The surface this nanobody covers is made mostly of loops near the target's N-terminus, with a neighbouring helical patch along one side. The loops present aliphatic and aromatic side chains, an aspartate and stretches of exposed backbone, while the helical patch is more polar. The target is a bacterial protein of the ADP-ribosylglycohydrolase family.

Target sequence: MFGAIIGDTVGSIYEGQQARIKTKDFPFFGLACRYTDDSVCTAAVADILLHNLPPAETMQKWCRTHPRRGYSRIFTQWVYLDEPEPYNLFYNGAAMRVSPAAFLNREELNTALAASDKVTEITHNHPEGMKGARATTHAIWLAFHGESPDSIRKVITAEYGYELSQTVDEIRQHYAFDMTCQGTVPPAIACALEATSFEDAVRNAVSLGGDSDTLAAIAGPIAEALHGIPDEIREQAESRYLTDALGAPQDVLSITREMYQAAAERK

Starting nanobody (VHH, 117 residues): QLQLVESGGGLVQAGGSLRLSCTASGSARQMGWFRQGPGKEREFVAVIDLSTGITYYVDSVKGRFTISRDNAKNTLYLQMNSLKSEDTAVYYCAAQKIIGGIPTTYWGKGTRVTVSS

Predicted complex (target, then binder):
Amino acid sequence: MFGAIIGDTVGSIYEGQQARIKTKDFPFFGLACRYTDDSVCTAAVADILLHNLPPAETMQKWCRTHPRRGYSRIFTQWVYLDEPEPYNLFYNGAAMRVSPAAFLNREELNTALAASDKVTEITHNHPEGMKGARATTHAIWLAFHGESPDSIRKVITAEYGYELSQTVDEIRQHYAFDMTCQGTVPPAIACALEATSFEDAVRNAVSLGGDSDTLAAIAGPIAEALHGIPDEIREQAESRYLTDALGAPQDVLSITREMYQAAAERK
Amino acid sequence: QLQLVESGGGLVQAGGSLRLSCTASGSARQMGWFRQGPGKEREFVAVIDLSTGITYYVDSVKGRFTISRDNAKNTLYLQMNSLKSEDTAVYYCAAQKIIGGIPTTYWGKGTRVTVSS
């Protein structure tokens, strides 16, 4: 879950049309980095799964208490409905938030995928949205079970039909901003699987020049499962970037810490 | 210790223009402008990467504000055009240096911009 939040934070300043970059040569934590809707939604997912809460109402509560975090227009409309219904979306918001499903459900793959579906279907119930979320959850789950990058690539390709054979350099040459799961999830997985470290995976994702915070929010938890997060990076995130909501009822840092405590105890 | 001194704030009519300056005592990796309006939290406005020249803006100022630098004077600028009353704020210069692989942020004391209707 820190992998998704740190990926979001690192990529946050490079998502805008005039801010996108095609290089890995940038400060990991840039000057204006902040967590966005990717992290708020991920925290909401953790709260839902930890406490067995109603998914739609809990998601709405988290987003209402963190306004102006960069929510899409259609998602914002859903957040403020009295009777929220799914709206058949296939955008990458489905995949960006699901990492707690894999982190909290390590014993059985089908339990992790069911948790992923539960928190995806409340908004992004289009087949490509559900598929993108499942593929992301599945990749993280395989990484936690010691599967090699090549094994993960083969399994995800076979199960979901994604193209994962291109290198990051090859993808970067032609990749453009894409909000869809099918245009975001495969490149993000490729960035994580080619990486040699957590930092390298996040730099790979941002360097594609797309929806940089979401690419990194998907790649980050996969890379966390493969490599761990260096203490220096995690401590900078906790002390400098996750303090702006401290003491609020929906505190991203507090729910993140609670999720890792619960994951450790479920072993 | 990096020091940052802002200037160029003042009173301006809506639709007008203003240019802010920030002189830095040394080099930085990234520099930018943040602002804090009355009763609001500090928000990001614009950033420039001094190594790559890449710029980034908050959506509310895109097309109206331009961040730039003069390397010879070690000075950062914010050209603010088509000003609106909601642009009223204290504007802070900020700079990031990388020290031992760790990003460190330095802040100016701010300069006040007031946009009257």

Residues are numbered sequentially along each chain, with no antibody numbering scheme. All structures and binding outcomes here are computational estimates, and none has been measured. Each trial is made from the best design so far and ranked against it.

Trial 1 makes the change A95L, at a binder position that only grazes the target's L31. Predicted binding is about the same, and A95 stays. The leucine is as marginal a partner for L31 as the alanine, so its extra bulk seems to add no useful packing. Elsewhere, the binder's E41 comes close to the like-charged D244 of the target.

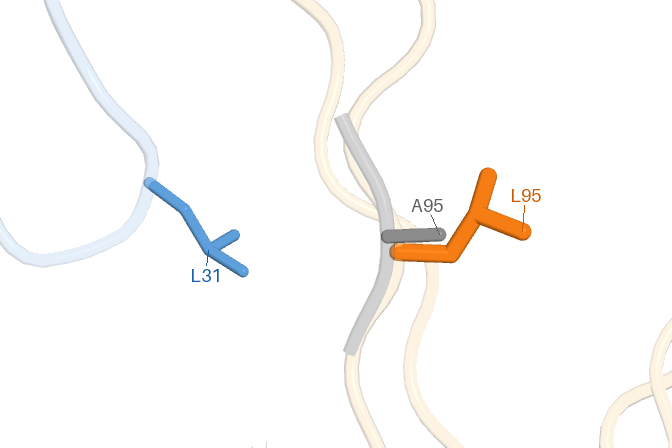
A95L beside the target's L31, with the old side chain in gray, the new one in orange and the target in blue. Only one of the repeated predictions is pictured each time, with dashes for its possible hydrogen bonds; the text goes by what most predictions agree on, which may be fewer bonds.

Trial 2 combines Y56D and Q96L. The binder's Y56 rests against the target's I13 and A19, while its Q96 hydrogen-bonds to the backbone of the target's F29 and lies against G30 and L31. The pair ranks worse and is dropped. D56 has no stable partner, and L96 touches the target's P27 and L31 but cannot make the glutamine's hydrogen bond. The binder's F34, I54 and P103 also lose contacts, although its T105 gains a hydrogen bond to the target's R240. The lost aromatic packing, the lost backbone bond or both could be responsible.

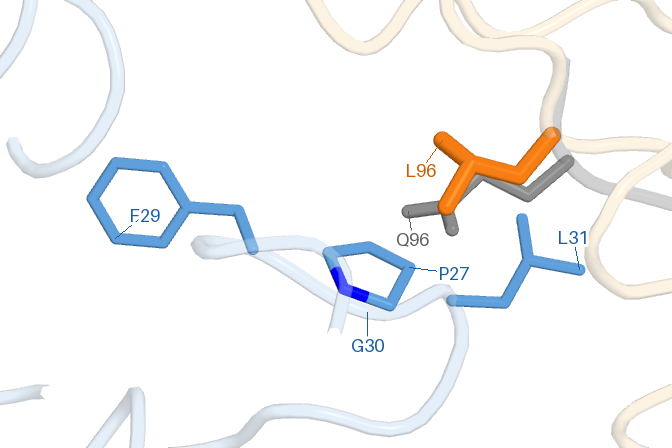
Q96L with the target's P27, F29, G30 and L31.

Trial 3 changes two neighbours, R29G and Q30L. The binder's R29 forms a salt bridge with the target's D25, hydrogen-bonds to its backbone and lies along F26 and P27. The binder's Q30 sits against the target's P27 and L31 and hydrogen-bonds to the L31 backbone. Computed binding goes down sharply, and neither change is kept. The variant cannot be placed reliably on the target, so its contacts are unknown. Both changes remove side chains that bond to the loop's backbone, a plausible cause that this trial cannot divide between them.

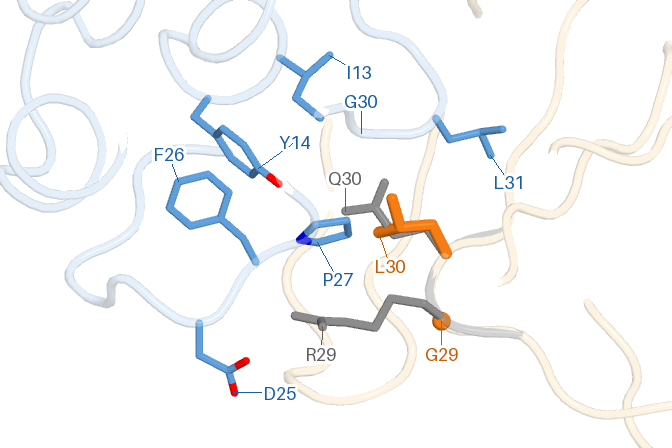
R29G and Q30L, overlaid on the starting design's pose, with the target's I13, Y14, D25, F26, P27, G30 and L31.

Trial 4 is R29D alone, reversing the charge of the binder residue that meets the target's D25, F26 and P27. Predicted affinity is far lower, so the arginine stays. No dependable binding arrangement emerges. An aspartate here would bring negative charge toward D25, and it is probably too short to cover the loop as arginine does.

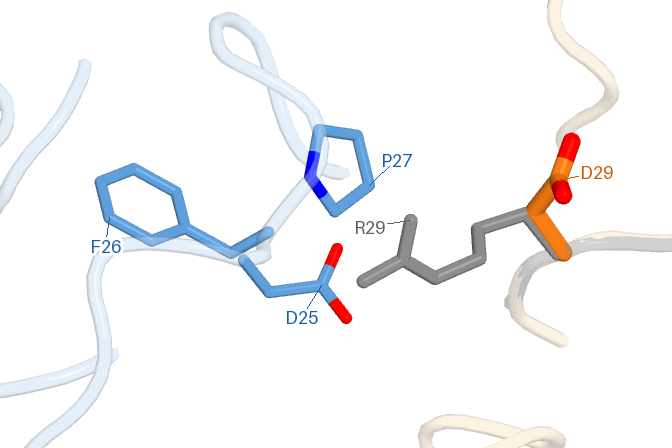
R29D, overlaid on the starting design's pose, with the target's D25, F26 and P27.

Trial 5 introduces M31Y, where the binder's methionine makes only glancing contact with the target's L31. The variant ranks far worse and is set aside. Its position on the target is uncertain, and so slight a contact does not explain the loss. The methionine may support the nanobody's own packing in a space that a rigid ring cannot fit.

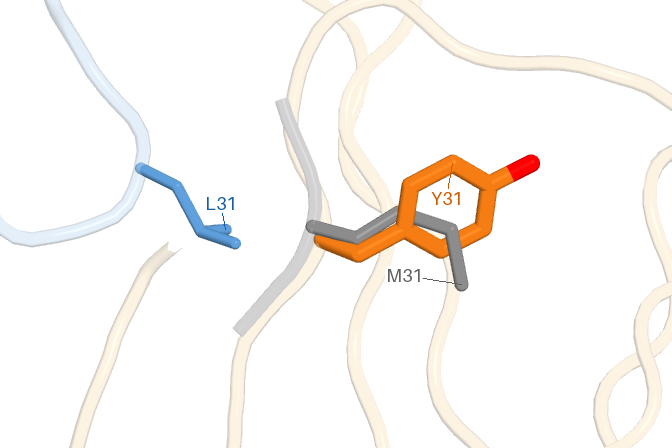
The binder's M31Y beside the target's L31.

Trial 6 pairs S51L with I54T. The binder's S51 just brushes the target's D25, and its I54 leans on the target's I21. Predicted binding is much weaker, and both original residues remain. There is no trustworthy model of the new contacts. Leucine may crowd a polar spot, or threonine may give up useful hydrophobic contact, but neither change is tested alone.

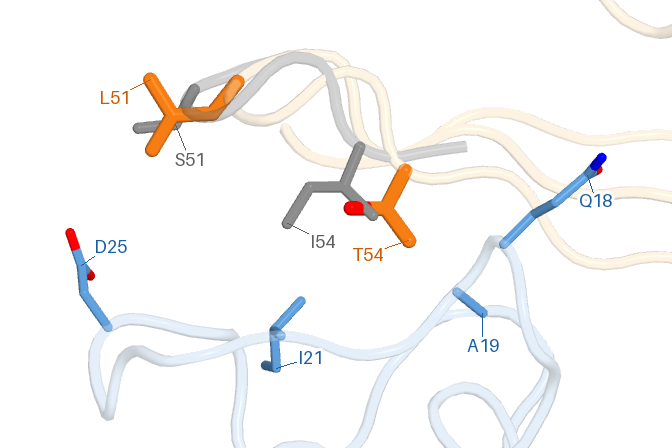
S51L and I54T with the target's Q18, A19, I21 and D25.

Trial 7, R29W, puts a large aromatic ring system in place of the arginine that bonds to the target's D25 and covers F26 and P27. Computed binding falls steeply, and the change is discarded. The variant finds no clear placement. Tryptophan offers plenty of surface, so bulk alone apparently cannot replace a flexible side chain with a polar tip.

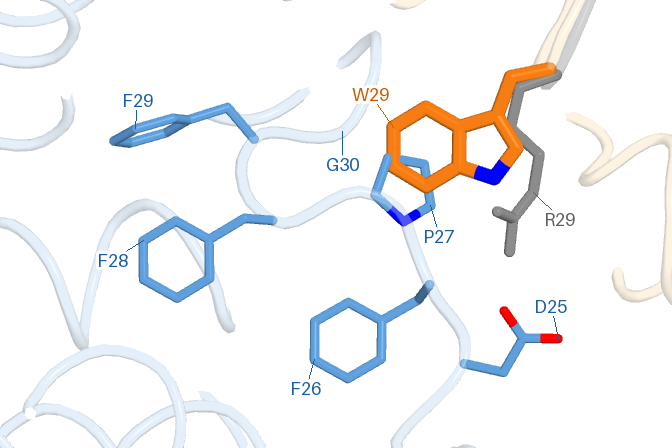
R29W, overlaid on the starting design's pose, with the target's D25 through G30.

Trial 8 takes Q30L by itself, replacing the glutamine that touches the target's P27 and L31 and bonds to the L31 backbone. Predicted affinity is much lower, so Q30 is retained. The modelled complex is too uncertain to supply contacts. Leucine is similar in size to glutamine but has no amide, which suggests that the hydrogen bond matters. This change is damaging even without R29G, whose own effect remains unknown.

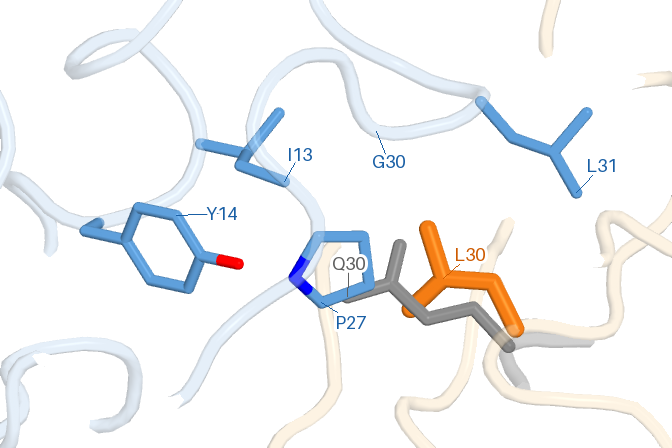
Q30L with the target's I13, Y14, P27, G30 and L31.

Trial 9 makes the change R29F, exchanging the arginine over the target's D25, F26 and P27 for a nonpolar ring. It ranks worse and is not carried forward. The loss is smaller than with aspartate or tryptophan, though the binder again has no reliable placement. The replacements at this position all lack arginine's combination of reach, positive charge and hydrogen-bond donors, which is the likely common cause.

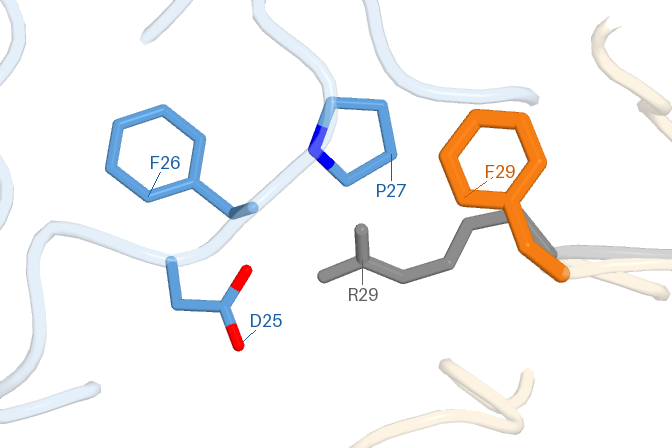
R29F, overlaid on the starting design's pose, with the target's D25, F26 and P27.

Trial 10 combines R29D with T105D. The binder's R29 pairs with the target's D25, and its T105 rests on the target's L31. Predicted binding is far weaker, and the starting design remains the best design so far. The new contacts cannot be read with confidence. Since R29D alone already causes a large loss, the result says little about T105D.

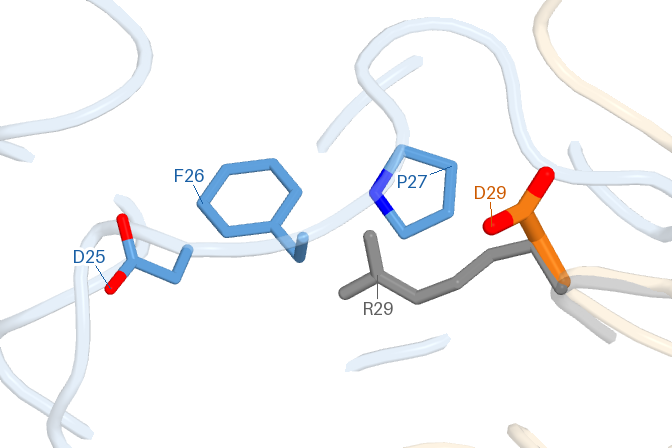
R29D with the target's D25, F26 and P27.

Trial 11 is P103E. The binder's proline meets the target through a hydrogen bond from its own backbone to R240. Computed binding goes up, and this variant becomes the best design so far. E103 keeps that bond, settles against the target's P27 and F29, and hydrogen-bonds to the backbone of F28 and F29. The binder's I98 also comes to rest on P27. Proline restricts the chain and has no backbone NH, so replacing it probably lets the binder's loop fit the target's loop more closely. No salt bridge appears, so the gain need not come from the charge.

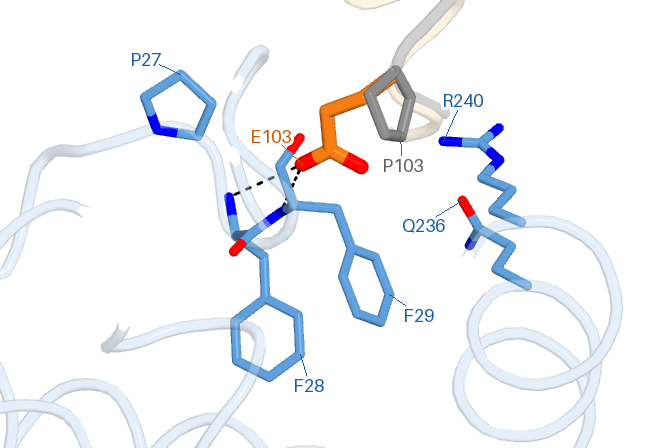
P103E with the target's P27, F28, F29, Q236 and R240.

Trial 12 applies T52L and E103Y to that design. The binder's T52 has no consistent contact with the target, while its E103 touches P27 and F29 and bonds to F28, F29 and R240. Predicted affinity is higher, and both changes are carried forward. L52 reaches the target's F26. Y103 lies against P27, F28 and F29, keeps the bond to the F28 backbone, and uses its own backbone to bond to Q236 and R240. New hydrogen bonds also join the backbone of the binder's G101 to the target's Q236, and the binder's T105 to R240. Meanwhile, the binder's R29 loses its salt bridge, and Q96 loses its packing against G30 and L31. Broader hydrophobic cover of the loop probably outweighs these losses, though neither change can be credited alone.

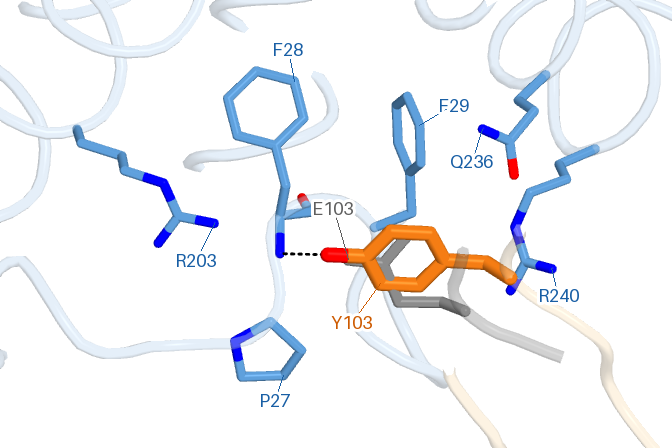
E103Y with the target's P27, F28, F29, R203, Q236 and R240.

Trial 13 makes the change Y56W. In the best design so far, this tyrosine sits against the target's Y14 and A19. Predicted binding is stronger, and the tryptophan is kept. W56 contacts I13 and Y14 and hydrogen-bonds to the I13 backbone. The binder's I54 now touches the target's A19, and Q96 regains contact with L31 as the binder's A94 loses it. The indole seems to suit this patch because it offers both a broad nonpolar face and an NH for a backbone carbonyl.

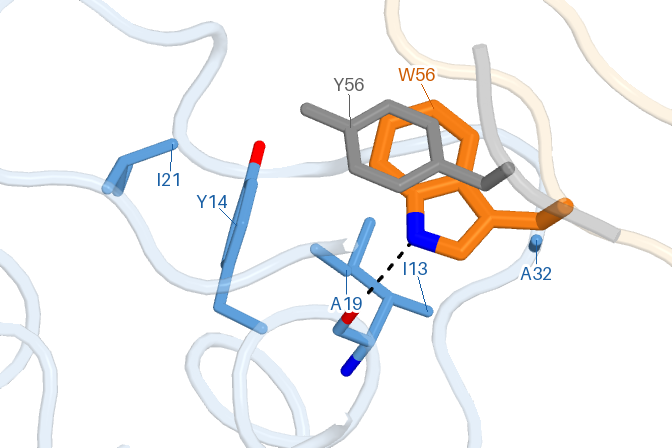
Y56W with the target's I13, Y14, A19, I21 and A32.

Trial 14 introduces T104Q, lengthening a binder side chain that only skims the target's R240. The variant ranks worse, so T104 stays. Q104 finds no lasting partner. Around it, the binder's I98 leaves the target's P27, G101 loses its bond to Q236, and Y103 loses its bond to F28. The R29 salt bridge and some packing by A94 and Q96 return without making up the difference. The branched threonine may help hold the binder's loop in the shape its neighbours need.

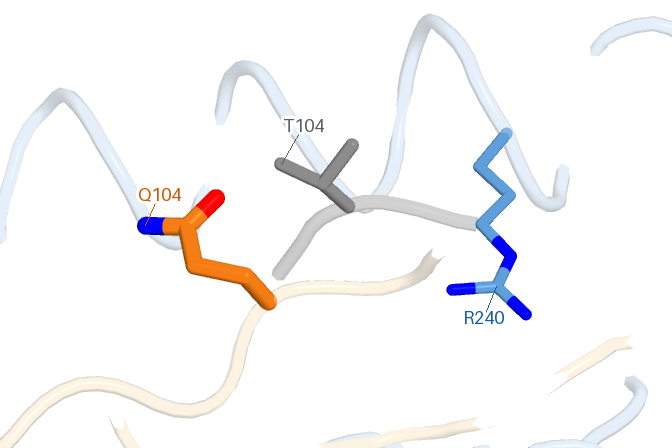
T104Q beside the target's R240.

The best design overall is that of trial 13, which carries T52L, Y56W and P103Y relative to the start. It ranks far better than the starting design, and its interface is predicted with confidence.

Final sequence: QLQLVESGGGLVQAGGSLRLSCTASGSARQMGWFRQGPGKEREFVAVIDLSLGITWYVDSVKGRFTISRDNAKNTLYLQMNSLKSEDTAVYYCAAQKIIGGIYTTYWGKGTRVTVSS

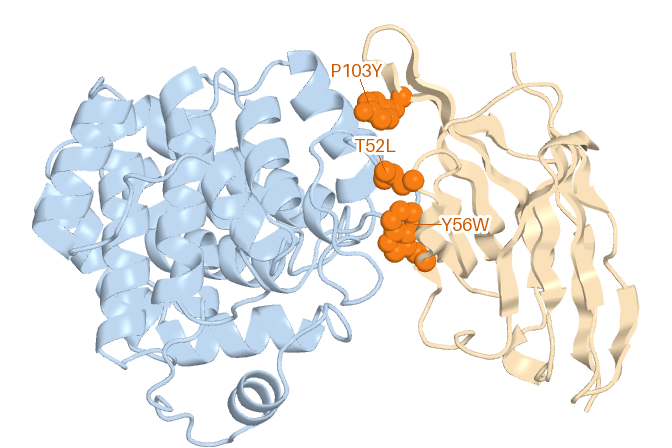
The whole final complex, with the target in pale blue, the binder in pale orange and the side chains that differ from the start as orange spheres.

The predictions favor a binder that covers the nonpolar side chains of the target's loop from D25 to A32 while hydrogen-bonding to its exposed backbone. On the binder, this means arginine at 29 and glutamine at 30, and probably glutamine at 96, which is changed only as part of a pair. R29 keeps its backbone bond in the best design without the salt bridge, so its value appears to go beyond charge. The binder's F34, F44, V47 and T105 complete the cover over the target's L31 and A32.

On either side, the predictions favor aromatic residues. Tyrosine at binder position 103 spans the target's P27 to F29 while its backbone engages Q236 and R240, and tryptophan at 56 fits against I13 and Y14. Leucine at binder position 52 is compatible with this arrangement, although its separate contribution is unknown.

The changes to avoid, by the same predictions, are acidic or aromatic residues at binder position 29, leucine at 30, and the pairs Y56D with Q96L and S51L with I54T. M31Y and T104Q also lower computed binding, so methionine at 31 and threonine at 104 are worth keeping even though they hardly contact the target.